Student: What surface does this minibinder cover? The target, a bacterial glycosyl transferase, is: MSIKVIPVYLPQFHQIPENDNWWGEGFTEWVNVRNAKPLFDGHNQPRIPLNHNYYDLSDIETLKWQCQLARKYGVYGFCMYHYWFNGHLLLEKPMEMLLAHPEIDINYCISWANHDWNDSWKAKDGAPQTLISHDFDDEQDWVNHFNYMLPFFKDPRYMCENDKPIMVIYVPNLIRKLNKMLDIWTQMAKDAGFEGLTYIYQSAASTYDNSWDKSKFAYGVEMNPQYINLLYNNEPQKVPFWFVKTVRFIKQLFHINRSLAPFMYNRKSVRRLDYDLCWKNILKHKPVAENLIPCAFTDWDNTPRHRMNGYLYDGMTASKFKRYFKELVTKVKREYHTDMIFVFAWNEWAEGGYLEPDERNGYALLEAIEDALKS

The starting binder is: SVEEQLRSHGITIDELLDFVRKKNFIPDELREFLRAFGFSNDEFLEAVNHPKFQDYFLEFDGFFFRR

The two are predicted to dock like this:
């Protein structure tokens, strides 16, 4: 069975004027990665790329290296995040360079990360401030957006199913006129010579939420670890049973409507979830629909962005990932109706989810992919 | 409904969201918080699906900006 391993790809490793303005001159994802500090004894931070390779995605040699590395270990291709705000592109250079260099051996598809940007990691006690936003109701923008993407769809390396290029939309249910937009895009694809588009919804929240119309989508992604964390508890109970009974009894007896729980949620340390339990839940979970795509995660630690307000999965090792990923491949052949496995992620260094080599593991995570696919 | 049970405790959905944002809750913490006040797991799942909370979980998990 030929399984297609498709990690998500973050293009935020080169300087752009918008990030300079919002976050300071020279900002890339590496700023947070470099500046991370341990928050407890034994905390694996900062995460250091192998050979201190703090690369720049405006350099074509970096992109060539990434693609060669991915293909060497059996990665099928990248699901590349794409940022389009009513004609305003952000971080487009790596994918445009890929299009301009047909000699590079990689498959890829677009994931439109269609959420607004804000300063949420800075807004500790209040609502975050919007930095750039979408108007999803602008129908001329739908046409313009399709026309921008069309050259990528026509690239022979672009991922396609039954002559329908893959189009991932991260949070489709943010789009009020979704079905009208998709009908227009499908017709535009047909006018361009395709059979339509293969639509995929990606975010854990979109996949979990059954209140929106998924009927035009071929697939949805079980975007872990967030998806499994919505379904299963990964943290020990912090509230004793007797306290719950007592609070309920007192409130019922005296008709009191105030909360007592705030006194119980004073954190003294960063949140540490259980890596093994998370993976056990992923592996035992039965897909709730026929069209779901399974997703592996390598690791998760968002403390470089969020410091004490972040969270991480404790206990990750490369040997554990190797074992769990191999089990996931077996589960997919039995329980899923796809040859695709998404992975969080190729290079999400500030969130701890990467396949790229680091000083701690060398190439072991990529070797785990290769081993599972060749066995 | 989760909104009806919140009202029985004198809390609006907006007040709950403000508290969740202030404490930067992940889903596990919201589940534990609601359980402490007698909410069922189904009511937790209803809260996670509420439009006002959907934006929060996308925002907290880094979906809104990949910094």
């Amino acid at each position: 069975m030929s399984i297609k391993v498709i990690p998500v790809y973050l293009p935020q490793f080169h300087q752009i004027p918008e990030n300079d303005n919002w976050w300071g001159e020279g900002f890339t994802e590496w700023v947070n990665v470099r500046n991370a500090k341990p928050l407890f004894d034994g905390h694996n931070q900062p995460r250091i790329p192998l050979n201190h390779n703090y690369y720049d995605l405006s350099d074509i040699e970096t992109l060539k290296w990434q693609c060669q590395l991915a293909r060497k270990y059996g990665v099928y291709g990248f699901c590349m995040y794409h940022y389009w705000f009513n004609g305003h592109l952000l971080l487009e250079k790596p994918m445009e360079m890929l299009l301009a260099h047909p000699e590079i051996d990689i498959n890829y598809c677009i994931s439109w990360a269609n959420h607004d940007w804000n300063d949420s990691w800075k807004a500790k006690d209040g609502a975050p401030q919007t930095l750039i936003s979408h108007d999803f109701d602008d129908e001329q923008d739908w046409v313009n957006h399709f026309n921008y993407m069309l050259p990528f769809f026509k690239d022979p390396r672009y991922m396609c199913e039954n002559d329908k290029p893959i189009m991932v939309i991260y949070v489709p249910n943010l789009i009020r006129k979704l079905n009208k937009m998709l009908d227009i895009w499908t017709q535009m694809a047909k006018d361009a010579g395709f059979e339509g588009l293969t639509y995929i919804y990606q975010s854990a929240a979109s996949t979990y939420d059954n209140s929106w119309d998924k009927s035009k989508f071929a697939y949805g992604v079980e975007m872990n670890p967030q998806y499994i964390n919505l379904l299963y508890n990964n943290e020990p109970q912090k509230v004793p049973f007797w306290f719950v009974k007592t609070v309920r009894f007192i409130k019922q007896l005296f008709h009191i409507n105030r909360s007592l729980a705030p006194f119980m949620y004073n954190r003294k340390s960063v949140r540490r979830l259980d890596y093994d339990l998370c993976w056990k839940n992923i592996l035992k979970h039965k897909p709730v629909a026929e069209n779901l795509i399974p997703c592996a995660f390598t690791d998760w630690d968002n403390t470089p962005r969020h410091r004490m307000n972040g969270y991480l999965y404790d206990g990750m090792t490369a040997s554990k990932f190797k074992r769990y990923f191999k089990e996931l491949v077996t589960k997919v052949k039995r329980e899923y109706h796809t040859d695709m496995i998404f992975v969080f992620a190729w290079n999400e260094w500030a969130e701890g989810g990467y396949l790229e080599p680091d000083e701690r593991n060398g190439y072991a995570l990529l070797e785990a992919i290769e081993d599972a696919l060749k066995s | 409904s989760v909104e009806e049970q919140l009202r029985s405790h004198g809390i609006t959905i907006d007040e709950l969201l403000d508290f969740v944002r202030k404490k930067n809750f992940i889903p596990d913490e919201l589940r534990e918080f609601l359980r402490a006040f007698g909410f069922s797991n189904d009511e937790f799942l209803e809260a996670v699906n509420h439009p006002k909370f959907q934006d929060y979980f996308l925002e907290f998990d880094g979906f809104f900006f990949r910094r």

Tutor: A broad patch, mostly loops and helices, mixing aromatic, aliphatic and polar side chains. Every structure and outcome here is computed, and none is measured.

Student: What does the binder variant p.Phe19Ile+p.Arg21Phe+p.Phe37Asn+p.Phe65Met do?

Tutor: Binder Phe19 rests on target Pro262, Arg21 grazes Pro128, Phe37 covers Val247, Leu260 and Ala261, and Phe65 meets Trp23. The variant ranks worse and cannot be placed reliably. Polar Asn37 may suit that hydrophobic patch poorly, though no edit is isolated.

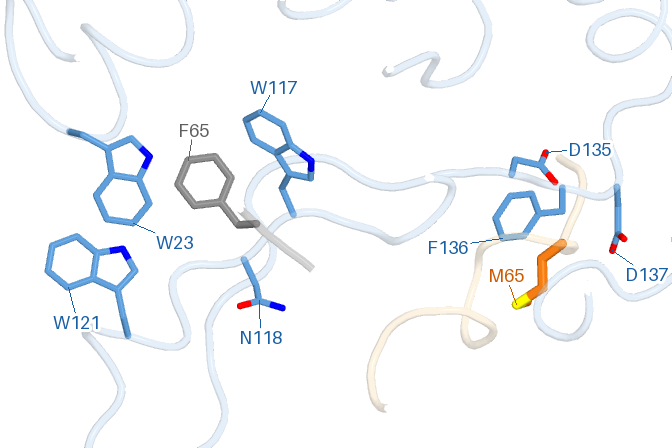
The edit p.Phe65Met, old side chain gray and new orange, with target residues including Trp23 and Trp121 in blue. Each close-up shows one of several predicted models, with close polar atoms joined by dashes; the text follows the consensus of the predictions, so the two can differ.

Student: And p.Phe37Gln+p.Asn49Gln?

Tutor: Binder Phe37 covers that same patch, while Asn49 touches target Tyr208 and Asp209. Predicted affinity falls, again without a dependable pose. Both variants put an amide at 37, suggesting that it needs a hydrophobic side chain.

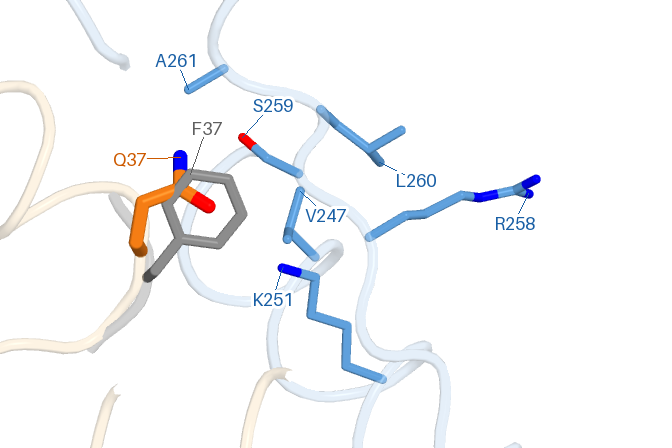
The edit p.Phe37Gln with target Val247, Leu260 and Ala261.

Student: What about p.Lys23Asn+p.Pro27Tyr?

Tutor: Binder Lys23 hydrogen-bonds through its backbone to target Arg267, and Pro27 sits on Leu230. Predicted affinity rises sharply, making this the parent for subsequent edits. The pose shifts. Asn23 keeps the backbone bond and adds one to target Tyr265's backbone, while Tyr27 spans Gln226, Asn229 and Leu230. A short amide reaching the main chain and a ring covering more surface could both help.

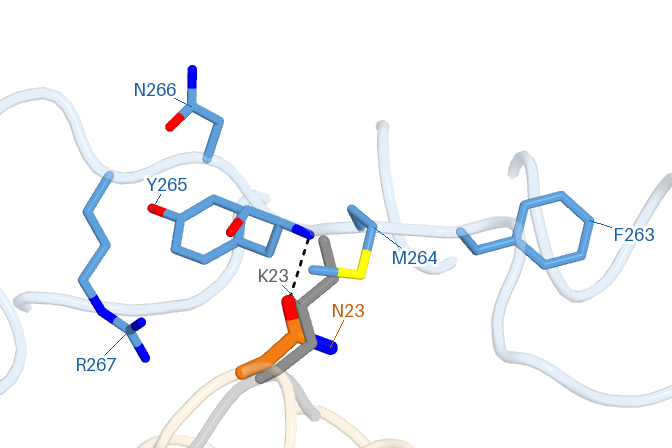
The edit p.Lys23Asn with target Tyr265 and Arg267.

Student: How does p.Asp28Gln+p.Asp61Asn+p.Phe64Gly fare?

Tutor: In the parent, Asp28 contacts target Asn233 and Asn234; Asp61 meets Gln226, Trp300 and Tyr311; Phe64 lies against His115 and Trp117. The variant ranks better and becomes the parent. Gln28 hydrogen-bonds to target Asn229, and Asn61 to Gln226 as well as Tyr311. Neutral amides may suit these uncharged partners, and Gly64, making little contact, may let its loop settle.

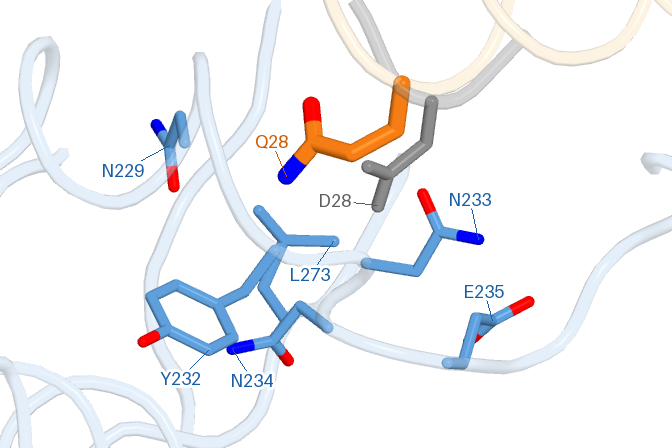
The edit p.Asp28Gln with target Asn229, Asn233 and Asn234.

Student: What happens with p.Glu59Val+p.Phe60Ile+p.Phe65Leu?

Tutor: Binder Glu59 hydrogen-bonds to target Asn118 and Ser120; Phe60 touches His306, Asn309 and Tyr311; Phe65 meets Arg305. The ranking hardly moves, so the parent stays. Val59 loses its bonds and Leu65 makes only glancing contact, but Ile60 retains target His306 and a backbone bond to Asn302. The lost contacts seem dispensable here.

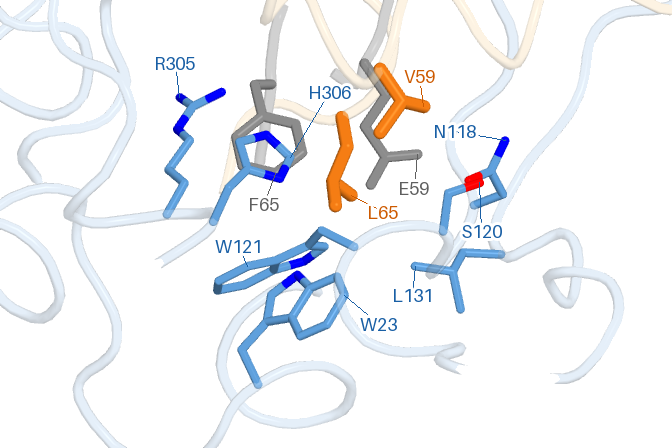
The edits p.Glu59Val+p.Phe65Leu with target Asn118, Ser120 and Arg305.

Student: And p.Ala36Gly+p.Glu59Arg?

Tutor: Binder Ala36 only brushes target Val244, and Glu59 makes those two hydrogen bonds. Predicted affinity is about level, and the parent remains. Arg59 rests on target Ser120, so the charge at 59 appears to matter little.

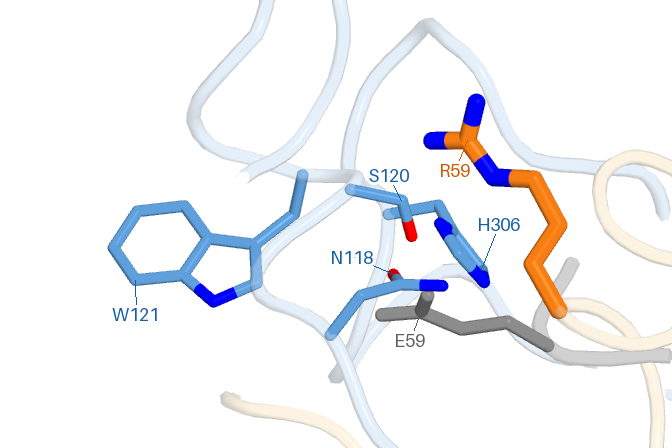
The edit p.Glu59Arg with target Asn118 and Ser120.

Student: What of p.Asp18Ala+p.Asn24His+p.Phe44Tyr+p.Phe63Leu?

Tutor: Binder Asp18 has no lasting contact. Asn24 meets target Arg271 and Asn309, Phe44 touches Leu230, and Phe63 lies against Tyr170, Met223 and Gln226. Predicted affinity rises, giving a new parent. His24 keeps the same partners, Tyr44 hydrogen-bonds to target Leu230's backbone, and Leu63 fits against Tyr81 and Tyr170, its backbone bonding to His115. The added hydroxyl and smaller leucine plausibly help, though their shares are unknown. Binder Gln28 loses target Asn229.

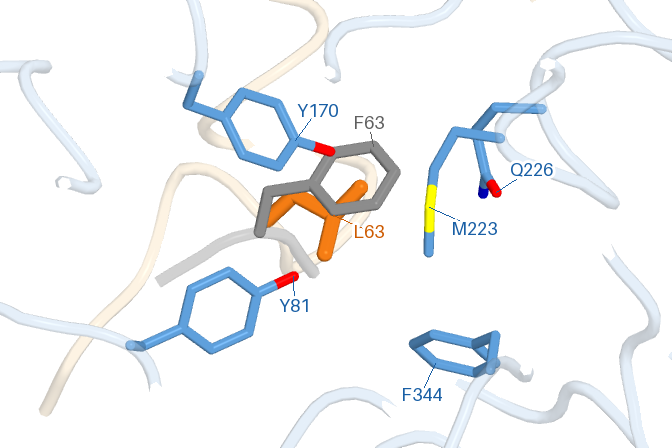
The edit p.Phe63Leu with target Tyr81 and Tyr170.

Student: How about p.Phe19Val+p.Glu59Leu+p.Gly62Tyr+p.Arg66Tyr?

Tutor: Binder Phe19 now covers target Leu260 and Phe263, Glu59 meets Asn118 and Ser120, and Gly62's backbone bonds to Glu351. Arg66 touches target Leu10 and Trp117, hydrogen-bonds to Tyr83 and forms a salt bridge with Glu348. This variant ranks far worse. Val19 and Tyr66 scarcely reach the target, Leu59 touches its Asn118, and Tyr62 trades the backbone bond for contact with its Tyr170. Losing arginine's network is a likely cost, but the edits at 19 and 62 may contribute.

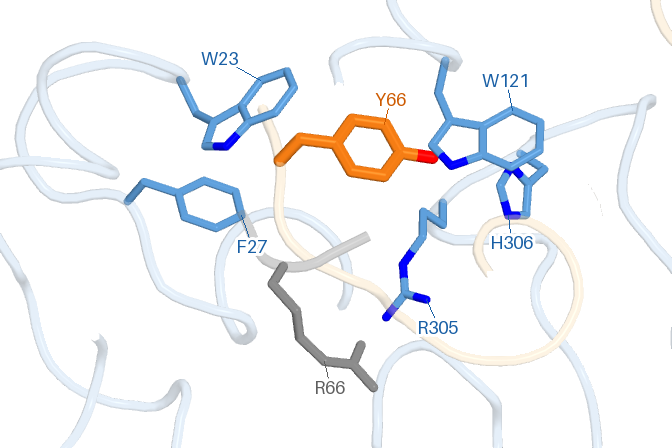
The edit p.Arg66Tyr with target Trp121 and Arg305.

Student: What does p.Asn49Gln+p.Phe60Thr+p.Gly62His do?

Tutor: Binder Asn49 contacts target Ala205 and Asp209. Phe60 lies against target His306, Asn309 and Tyr311, with backbone bonds to Asn302 and His306, while Gly62 bonds to Glu351. Predicted affinity falls. Gln49 finds a bond to target Asn210's backbone, but Thr60 hardly engages and His62 touches Glu351 without bonding. Losing hydrophobic bulk at 60 or glycine's flexibility at 62 could explain it.

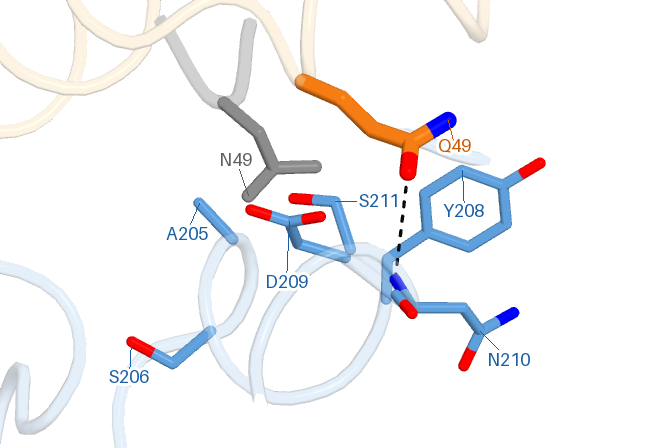
The edit p.Asn49Gln with target Ala205, Asp209 and Asn210.

Student: And p.Arg7Glu+p.Lys22Glu+p.Phe25Leu+p.Asn49Ala?

Tutor: Binder Arg7 has no regular partner, Lys22 touches target Met264, Phe25 meets Tyr265, and Asn49 bonds to Ala205's backbone. The variant ranks about the same and is not kept. Glu22 and Leu25 only skim the surface, and Ala49 retains just target Asp209, suggesting that the original contacts contribute little.

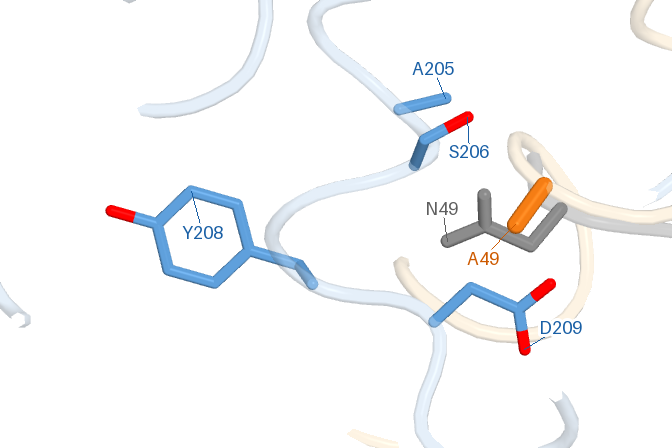
The edit p.Asn49Ala with target Ala205 and Asp209.

Student: What about p.Gln28His+p.Glu29Tyr+p.Arg66Ile+p.Arg67Leu?

Tutor: Binder Gln28 contacts target Asn233 and Asn234; Glu29 forms salt bridges with Arg267 and Arg271; Arg66 pairs with Glu348; Arg67 lies against Trp23, Phe27 and Trp121. Predicted affinity falls steeply, and no trustworthy pose emerges. Removing salt bridges at two separate sites is a plausible cause.

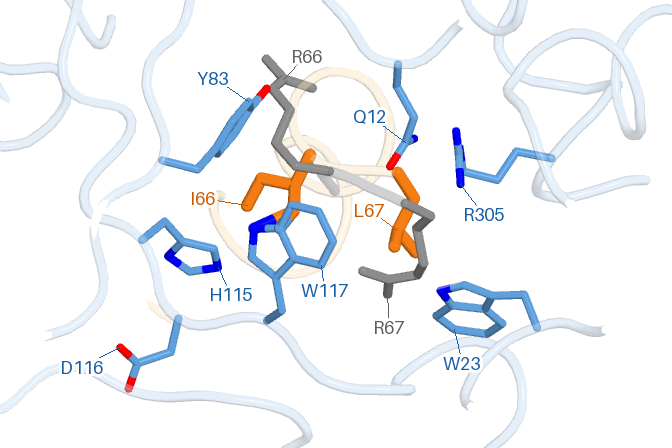
The edits p.Arg66Ile+p.Arg67Leu with target Trp23, Tyr83 and Trp117.

Student: How does p.Asn61Gln+p.Leu63Ile compare?

Tutor: Binder Asn61 touches target Gln226 and Trp300 and bonds to Tyr311, while Leu63 sits against Tyr81 and Tyr170. The ranking is essentially unchanged, as is the parent. Gln61 keeps target Gln226 and Ile63 both tyrosines, though each loses a hydrogen bond. Similar chemistry apparently preserves enough of the fit.

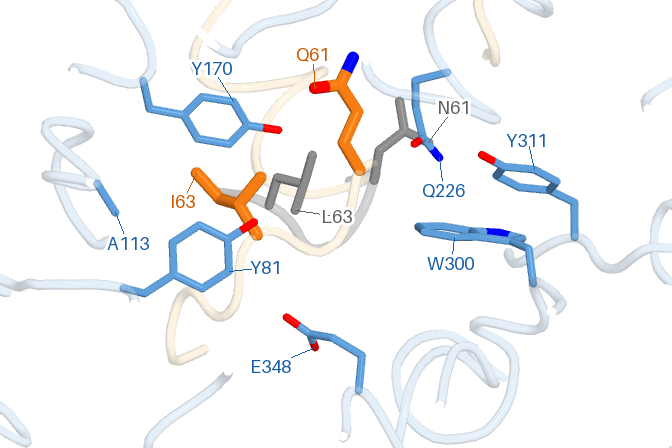
The edits p.Asn61Gln+p.Leu63Ile with target Tyr81, Tyr170 and Gln226.

Student: And p.Glu29Tyr+p.Phe65Tyr?

Tutor: Binder Glu29 pairs with the two target arginines, and Phe65 rests on Ser120 and Trp121. The variant ranks far worse, with its placement uncertain. Since 65 tolerates leucine in an earlier variant, the lost negative charge is the likelier cause, although Tyr65 could also interfere.

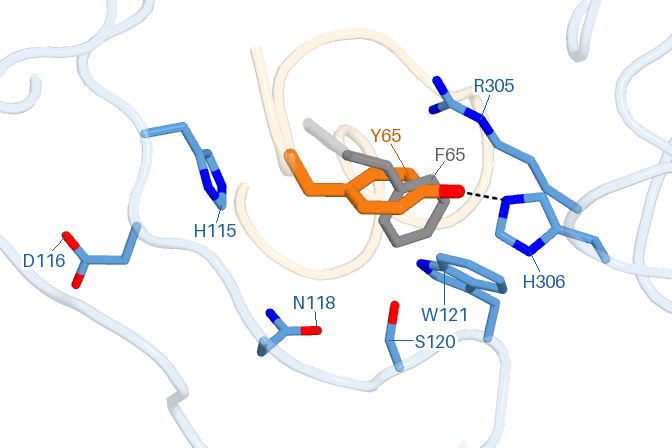
The edit p.Phe65Tyr with target Ser120 and Trp121.

Student: What happens with p.His9Asn+p.Gly64Ser+p.Phe65Pro?

Tutor: Binder His9 has no persistent contact, Gly64's backbone bonds to target His115, and Phe65 meets Ser120 and Trp121. Predicted affinity holds roughly steady, and the parent stands. Ser64 also bonds to target His115, while Pro65 merely grazes Trp117, so an aromatic ring at 65 seems unnecessary.

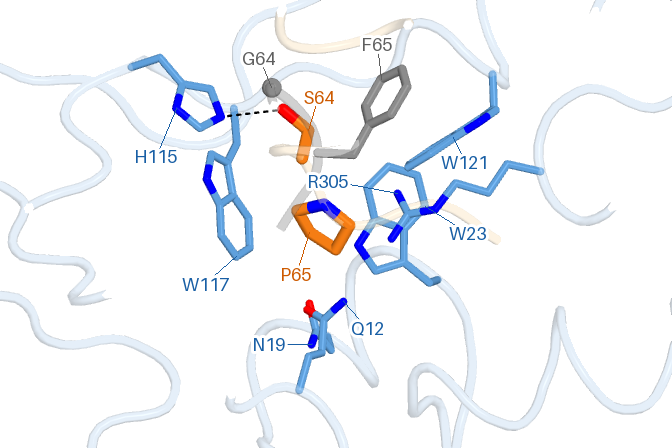
The edits p.Gly64Ser+p.Phe65Pro with target His115, Trp117 and Trp121.

Student: Which design is best overall?

Tutor: The current parent, which ranks far better than the start and has a confidently predicted interface: SVEEQLRSHGITIDELLAFVRKNHFIYQELREFLRAFGFSNDEYLEAVNHPKFQDYFLEFNGLGFRR

It carries p.Asp18Ala+p.Lys23Asn+p.Asn24His+p.Pro27Tyr+p.Asp28Gln+p.Phe44Tyr+p.Asp61Asn+p.Phe63Leu+p.Phe64Gly.

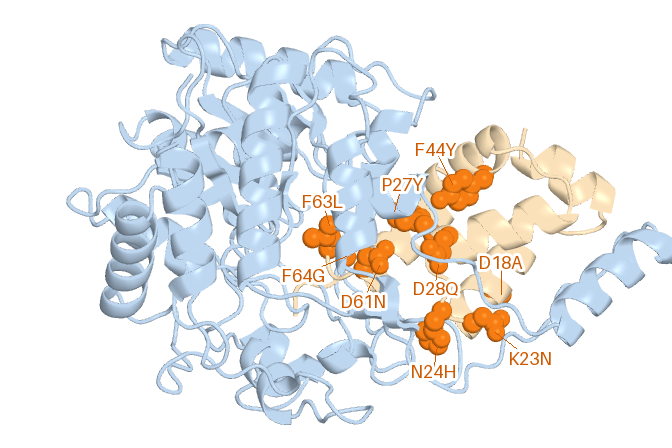
The whole final complex, target pale blue and binder pale orange, with side chains that differ from the start as orange spheres.

Student: So what does this target want from a binder?

Tutor: The predictions favor a short amide at binder position 23, bonding to the target backbone, together with tyrosine at 27 over target Gln226, Asn229 and Leu230. They favor complementary charges: Glu29 facing target Arg267 and Arg271, and Arg66 facing Glu348. Hydrophobic bulk looks useful at binder positions 19 and 37, against target Leu260, Phe263 and Val247, and also at 60. Tyrosine at 44, neutral amides at 28 and 61, a branched aliphatic residue at 63 and a small one at 64 fit well, while 59 and 65 tolerate several replacements.

They argue against removing those charges, putting polar residues at 37 or 60, or replacing Gly62 with a ring. Because the edits come in groups, each preference remains an inference.